The target is cysteine dioxygenase from Pseudomonadota.

Target sequence: MQSYTLDQYIADIRQIASDESDNSKITDKIKPLAEKITAERGWFKAQYREVDDEQGFGLHLLFEEENHDLAVFVIAWAPGKGLAAHNHKTWAVVSGIEGQEHEVNYTRRDDGSKPGFADLAVTREETLYPGKAVCCMPEDIHSVWNNGQQVAVSLHTYGRHLNHTGRSVFDVDAKTESPCVVKVKD

Starting binder sequence: MTERELEERLAEVERLVERGRFEPAFFKLQALRMGRYGITWRAIQESDNPVFRALARWVEELQQ

Predicted complex (target, then binder):
């Protein structure tokens, strides 16, 4: 019996990204594959639970195309840590591996005409559980927090390396928008 | 954080940039900004200090 491997997952997402141009179709096709590979666990390494002490989470790069246009990370979130409201400026599929990730989704109330200003409203809250995946469109805005007592881990597939998309992080209270660049471990 | 401590931390960021260490400089600055010390990204982009302006340009180029 042949199990689904990380190399097969990477080959499949490369093929989907090559064959599809519609972001929602891309994420719809990747979602069941992301759930499948996170269920297999044979590829998972203990080092993927490691976080960066200063930022409170660790990004472990598993794959990236030479042109940055496709990237796969494992992200580990320390207890009580997370990332404030942010977008990705690319499509995303996130599949839970361990622990739970509390997600808050937002929409902009401003028109984007004032540099550095953003006025956000909460639209929904949800929890990402192990074995489940969620899809994000490029402009979707969410925050992620680990409200539990153990490291939370998820598999992330993006249409482009997160530091190369021009994406934003937001401060909801101060109504600001600024560059989102994160430290990658490897 | 006291004003003196903030000034010391910003001086560390400046020294890193001056040595060409843009990535460590950015992440140290980001940690300070996330602490809500009144430092907006626009303030960095428009800083009187050319070292901080250079850091802002580096981030903008990275994100492309």
């Amino acid at each position: 019996m042949q199990s689904y491997t990380l190399d097969q997952y990477i080959a499949d997402i490369r093929q989907i990204a090559s064959d599809e141009s519609d972001n929602s179709k891309i994420t719809d096709k990747i979602k069941p594959l992301a759930e499948k590979i996170t269920a297999e666990r044979g590829w998972f390494k203990a080092q993927y639970r490691e976080v960066d002490d200063e930022q409170g989470f660790g990004l472990h790069l598993l794959f990236e195309e030479e042109n940055h246009d496709l990237a796969v990370f494992v992200i580990a979130w320390a207890p009580g840590k997370g990332l404030a409201a942010h977008n990705h400026k690319t499509w995303a599929v996130v599949s839970g591996i361990e622990g739970q990730e509390h997600e808050v989704n937002y929409t902009r109330r401003d028109d984007g005409s004032k540099p550095g200003f953003a006025d956000l409203a909460v639209t929904r809250e949800e929890t990402l559980y192990p074995g489940k995946a969620v899809c994000c469109m490029p402009e979707d805005i969410h925050s992620v927090w680990n409200n539990g007592q153990q490291v939370a881990v998820s598999l992330h597939t993006y249409g482009r390396h997160l530091n190369h998309t021009g994406r934003s992080v937001f401060d909801v209270d101060a109504k600001t928008e600024s560059p989102c660049v994160v430290k990658v471990k490897d | 954080m006291t004003e003196r401590e903030l000034e010391e931390r910003l001086a560390e960021v400046e020294r890193l940039v001056e040595r060409g260490r843009f990535e460590p400089a950015f992440f140290k600055l980001q940690a300070l900004r996330m602490g809500r010390y009144g430092i907006t990204w626009r303030a960095i982009q428009e800083s009187d200090n050319p070292v901080f302006r250079a850091l802002a340009r580096w981030v903008e180029e990275l994100q492309q």

All structures and outcomes here are computed predictions, and none has been checked by experiment.

Trial 1 makes two swaps in the binder, W41F/R53Q. With them, it is predicted to grip the target far worse than the starting design does. W41, in helix 3, rests against target S178 and P179, while R53, in helix 4, has no lasting contact. The variant cannot be placed reliably. Losing the broad indole ring is a plausible cause, though the swaps are not tested separately.

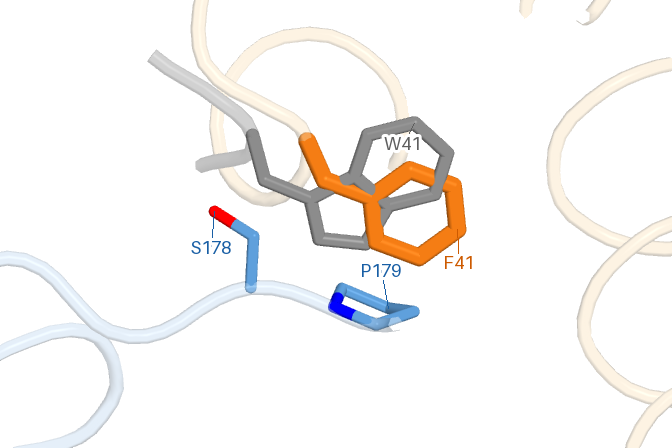
W41F beside target S178 and P179, with the old side chain in gray, the new one in orange and target residues in blue. Dashes in these pictures mark polar contacts in a single prediction; some don't hold up in repeat predictions, and the text doesn't count them.

Trial 2 is F27K/R36Q. Following these swaps, the target is expected to be bound far more weakly than by the starting design. In helix 2, F27 covers target V181, V182 and K183, whereas the binder's loop residue R36 has no steady partner here. No clear binding mode remains. Lysine probably suits the valines poorly and may repel the target's lysine, but R36Q could also contribute.

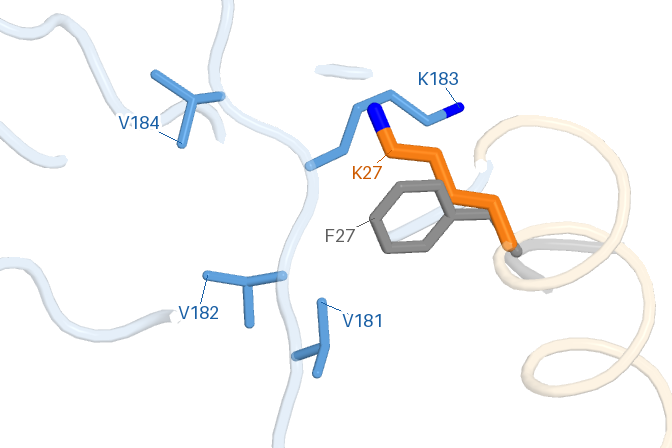
F27K laid onto the earlier design's pose, with target V181, V182, K183 and V184.

In trial 3, the R42D variant's predicted affinity is far lower than the starting design's. R42, in helix 3, only grazes target P115, yet the aspartate variant has no dependable pose. A short, charged carboxylate may be unwelcome beside that nonpolar ring, although so faint a contact hardly explains the size of the loss.

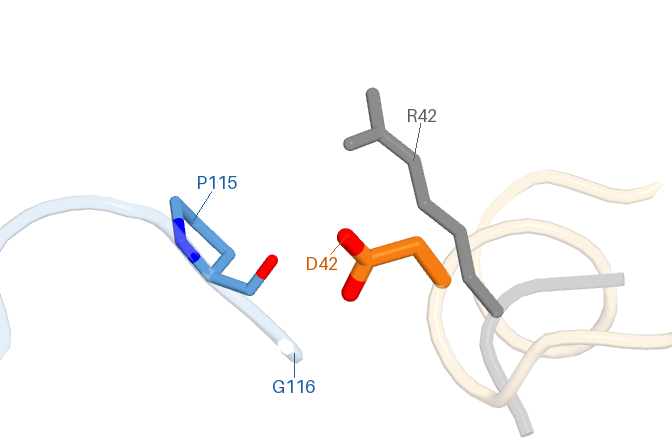
R42D with target P115 and G116.

With L62H, in trial 4, the binder's modelled grip is far worse than at the start. L62, in helix 4, lays its side chain on target V181 and hydrogen bonds through its backbone to target H164. Histidine could offer the same backbone bond, so the loss of a defined pose suggests that its polar ring covers the valine poorly.

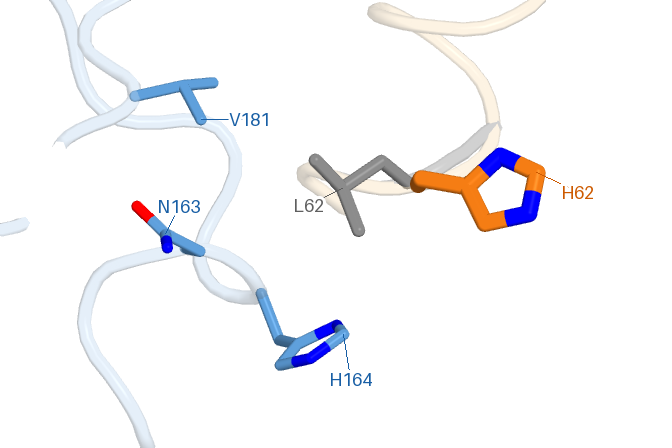
L62H laid onto the earlier design's pose, with target N163, H164 and V181.

Following R33V in trial 5, the target is predicted to be bound better than by the starting design. R33, in helix 2, hydrogen bonds to target S178. Valine merely brushes that serine, but the binder's neighbouring M34 now settles against target V169. This nonpolar contact may be worth more than a hydrogen bond from a long, flexible side chain. R33V is carried forward.

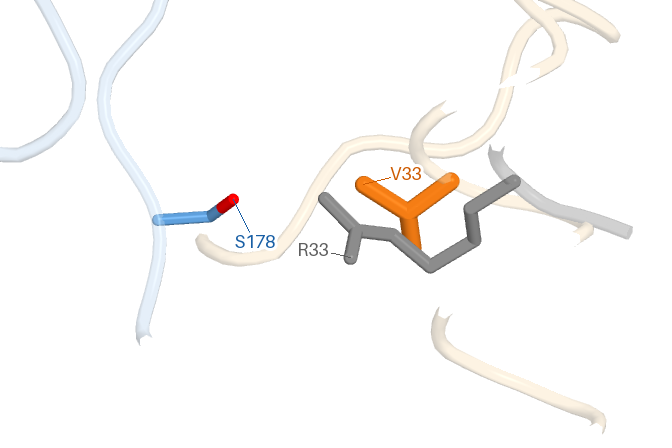
R33V with target S178.

In trial 6, the L62Y variant's computed affinity is higher than that of the best design so far. Tyrosine keeps leucine's contact with target V181 and the backbone bond to target H164, and it also lies against target N163 and H164. The larger ring appears to cover more of this loop without giving up the valine. L62Y is kept alongside R33V.

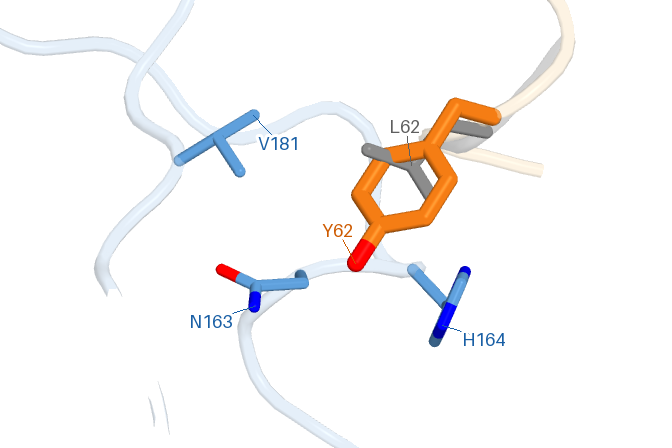
L62Y with target N163, H164 and V181.

Trial 7 changes the same position again. With Y62H, the binder is predicted to hold the target far less well than the best design so far. Tyrosine's spread over target N163, H164 and V181 gives way to an uncertain placement. Since both leucine and tyrosine serve here, the likely requirement is ample nonpolar surface, which histidine lacks despite being aromatic. Y62 stays.

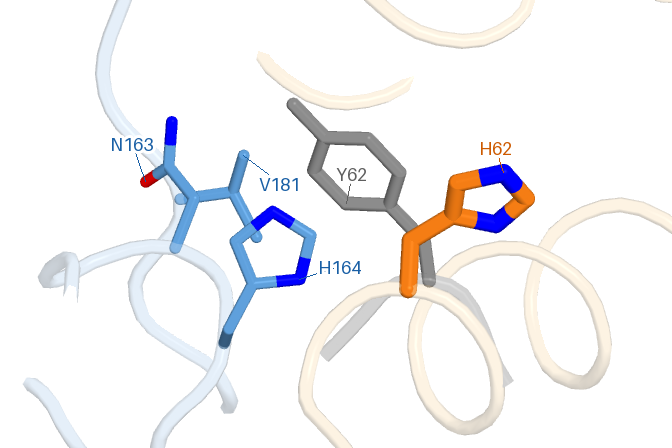
Y62H with target N163, H164 and V181.

Following F26P in trial 8, binding is expected to be much weaker than for the best design so far. F26, in helix 2, presses on target V181, and the proline variant finds no convincing pose. Proline both removes the aromatic ring and lacks the amide hydrogen that a helix uses, so it may also distort the support for binder F27 and Q30.

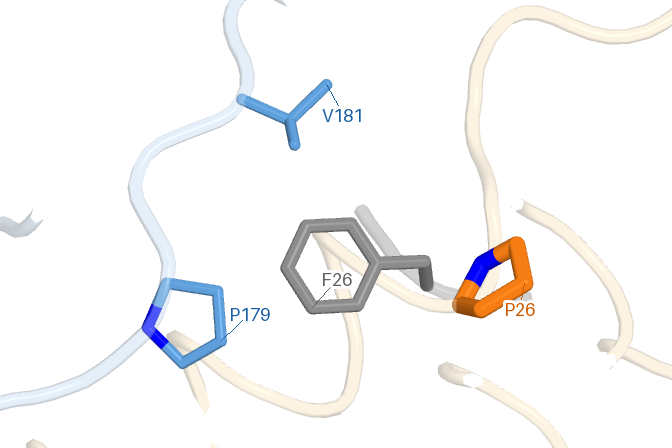
F26P laid onto the earlier design's pose, with target P179 and V181.

Trial 9 tests Q30M/Q63F, whose modelled affinity is far below that of the best design so far. Both glutamines hydrogen bond to the target's main chain, Q30 from helix 2 to V181, and Q63 from helix 4 to R167 and C180. Neither new side chain can reproduce those bonds, which may explain why the variant has no settled position. The blame cannot be divided from this trial alone.

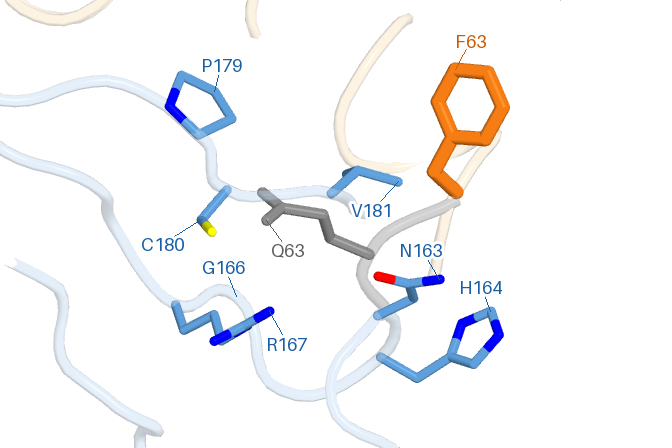
Q63F laid onto the earlier design's pose, with target residues including G166, R167, P179, C180 and V181.

With E23L, in trial 10, the binder is predicted to grip the target better than the best design so far. The glutamate has no regular contact, and leucine just reaches target V181. That light touch is only a partial explanation, and removing a charge from the edge of a nonpolar patch may also help. E23L joins R33V and L62Y.

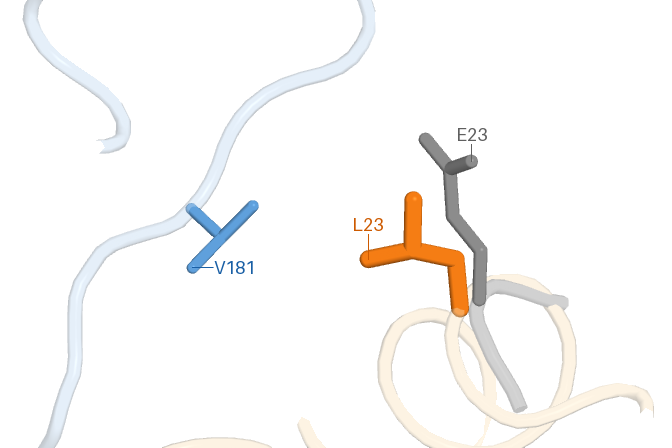
E23L with target V181.

Following G38S in trial 11, the target is expected to be bound less well than by the best design so far. Neither residue at this binder loop position keeps in touch with the target, and binder M34 even gains contact with target D171, so the contacts do not explain the decline. The loop may prefer backbone angles that come easily to glycine, which is retained.

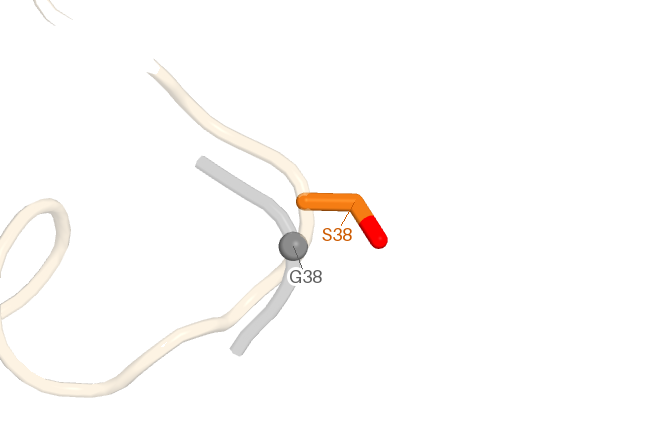
G38S in the binder, with no target residue near enough to be drawn.

In trial 12, the F26G/R36N variant's predicted affinity is far lower than that of the best design so far. By this stage, binder F26 covers target P179 and V181, and binder R36 forms salt bridges with target D171 and D173. Glycine loses the ring's contacts, asparagine only skims D171, and binder V59 comes away from P179. Lost packing and lost charge pairing could each account for some of the drop.

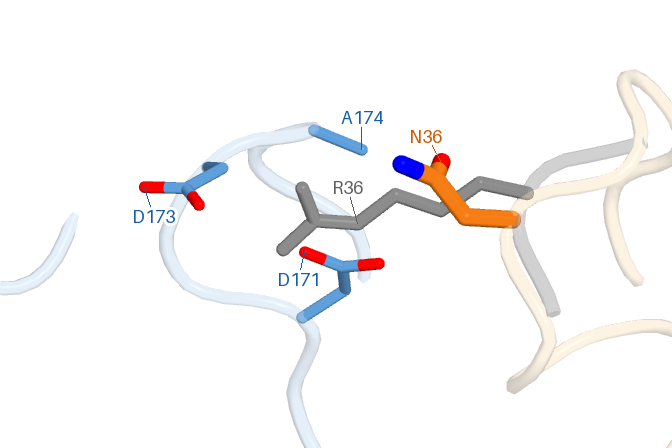
R36N with target D171, D173 and A174.

With F26Y, in trial 13, the computed grip is far worse than that of the best design so far. Phenylalanine sits on target P179 and V181, but the variant adopts a different pose, with its tyrosine against target K81 and G82 and hydrogen bonded to the G82 backbone. In this sequence, the added hydroxyl seems to tip the binder toward another placement, though the contacts do not show why. The swap is set aside.

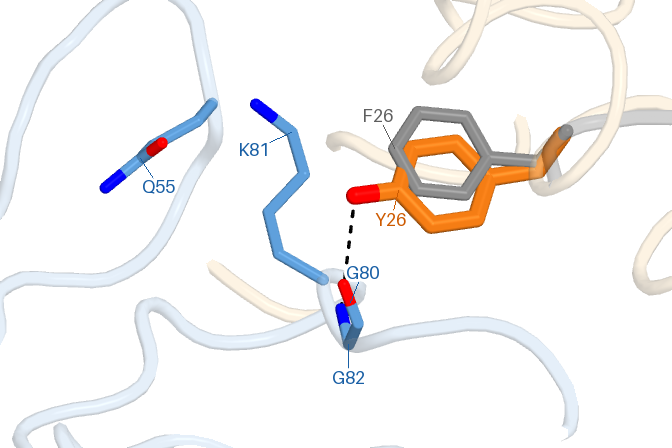
F26Y with the old binder laid onto the new pose, near target Q55, G80, K81 and G82.

Following Q63D in trial 14, the target is predicted to be held far more weakly than by the best design so far. Binder Q63 pairs its backbone with target T165 and G166, nestles against G166, P179 and V181, and bonds to the main chain of R167 and C180. The variant sits differently, its aspartate scarcely reaching target P79. A shorter, charged side chain that cannot donate hydrogen bonds presumably cannot sustain glutamine's network.

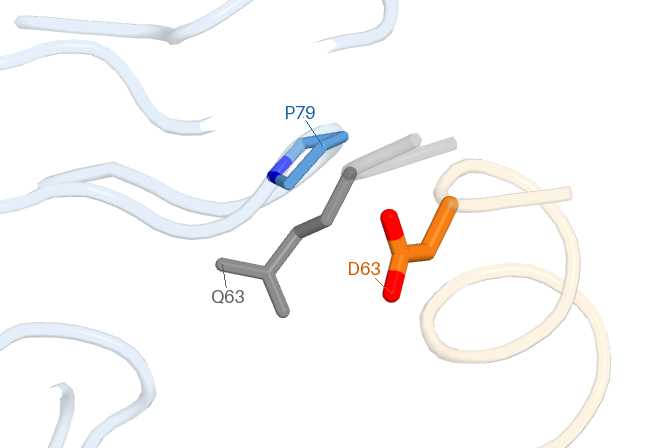
Q63D with the old binder laid onto the new pose, near target P79.

In trial 15, the Q63Y variant's modelled affinity is much lower than that of the best design so far. Tyrosine preserves the backbone pairing with target T165 and G166 and the packing against G166, P179 and V181. What disappears is the bonding to the main chain of target R167 and C180. Because so much else survives, this points to glutamine's side-chain amide as the feature that matters.

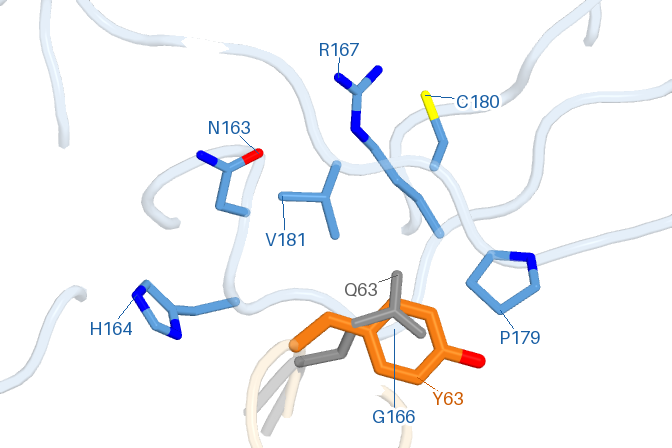
Q63Y among target residues including G166, R167, P179, C180 and V181.

With Q63F alone, in trial 16, the binder is expected to grip far worse than the best design so far. Phenylalanine has no polar group for the backbone of target R167 and C180, and no reliable pose emerges. This swap is therefore damaging without the Q30M that accompanies it in trial 9, although the effect of Q30M itself remains unknown.

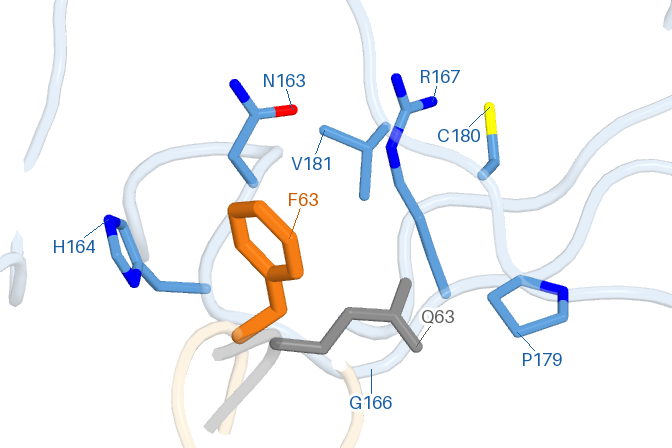
Q63F among target residues including G166, R167, P179, C180 and V181.

Following F27R/Q63M in trial 17, predicted binding is far weaker than for the best design so far. Arginine puts a charge where F27 covers target V181, V182 and K183. Methionine is close to glutamine in size but lacks the amide that engages target R167 and C180. The variant cannot be located with confidence, and either swap could be responsible.

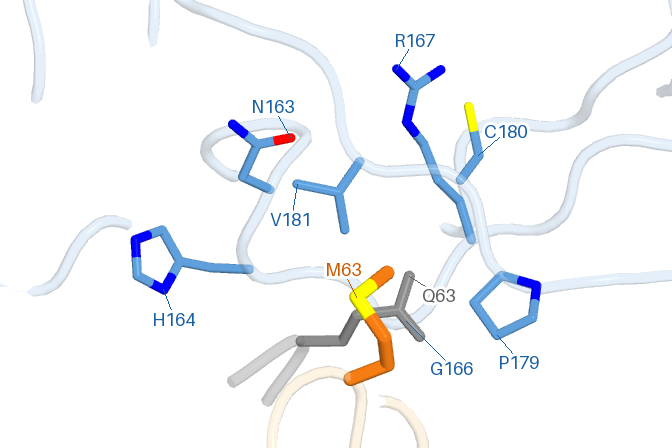
Q63M among target residues including G166, R167, P179, C180 and V181.

In trial 18, the F26Y/R42V variant's computed affinity is higher than that of the best design so far. Y26 keeps phenylalanine's packing on target P179 and V181 and adds hydrogen bonds to their backbone. Binder R42, which by now rests on target P115, becomes a valine that lightly touches P115 and G116. Binder Q30 trades its bond to the target's V181 backbone for one to S178, and binder M34 gains contact with target D171.

Both swaps are kept. The only difference from trial 13 is R42V, so the value of tyrosine at binder position 26 depends on its context. The smaller valine may let the binder settle where the hydroxyl finds partners, but R42V is not tested alone.

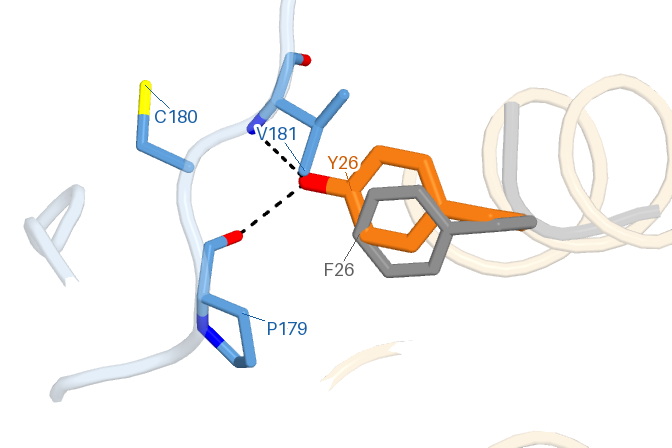
F26Y with target P179, C180 and V181.

The best design overall carries E23L/F26Y/R33V/R42V/L62Y, has a confidently modelled interface, and is predicted to bind far better than the starting design.

Final binder sequence: MTERELEERLAEVERLVERGRFLPAYFKLQALVMGRYGITWVAIQESDNPVFRALARWVEEYQQ

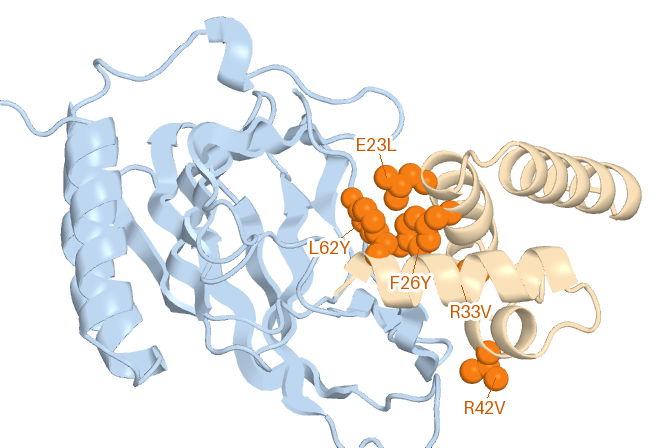
The whole final complex, with the target in pale blue, the binder in pale orange and the side chains that differ from the start as orange spheres.

The predictions favor a binder that covers the target's stretch from S178 to K183 with nonpolar surface while hydrogen bonding to its exposed backbone. The clearest preference is for glutamine at binder position 63, linking the main chain of target R167 and C180. Around target V181, they favor tyrosine at binder position 62, leucine at 23 and an aromatic ring at 26, where tyrosine helps only in the company of V42. Binder F27 and W41 also appear worth keeping, although each is changed only together with another residue.

At the edges of this patch, valine is preferred to arginine at binder position 33. The modelled interface also draws on binder Q30 for hydrogen bonds to target S178 and P179, on binder M34 and V59 for packing, on binder R36 for a positive charge facing target D171 and D173, and on the backbone of binder Q64 for a bond to target R160. The binder changes that the predictions disfavor are histidine at 62, proline and probably glycine at 26, aspartate at 42, serine in place of the loop glycine at 38, and acidic or aromatic substitutes for the amide at 63.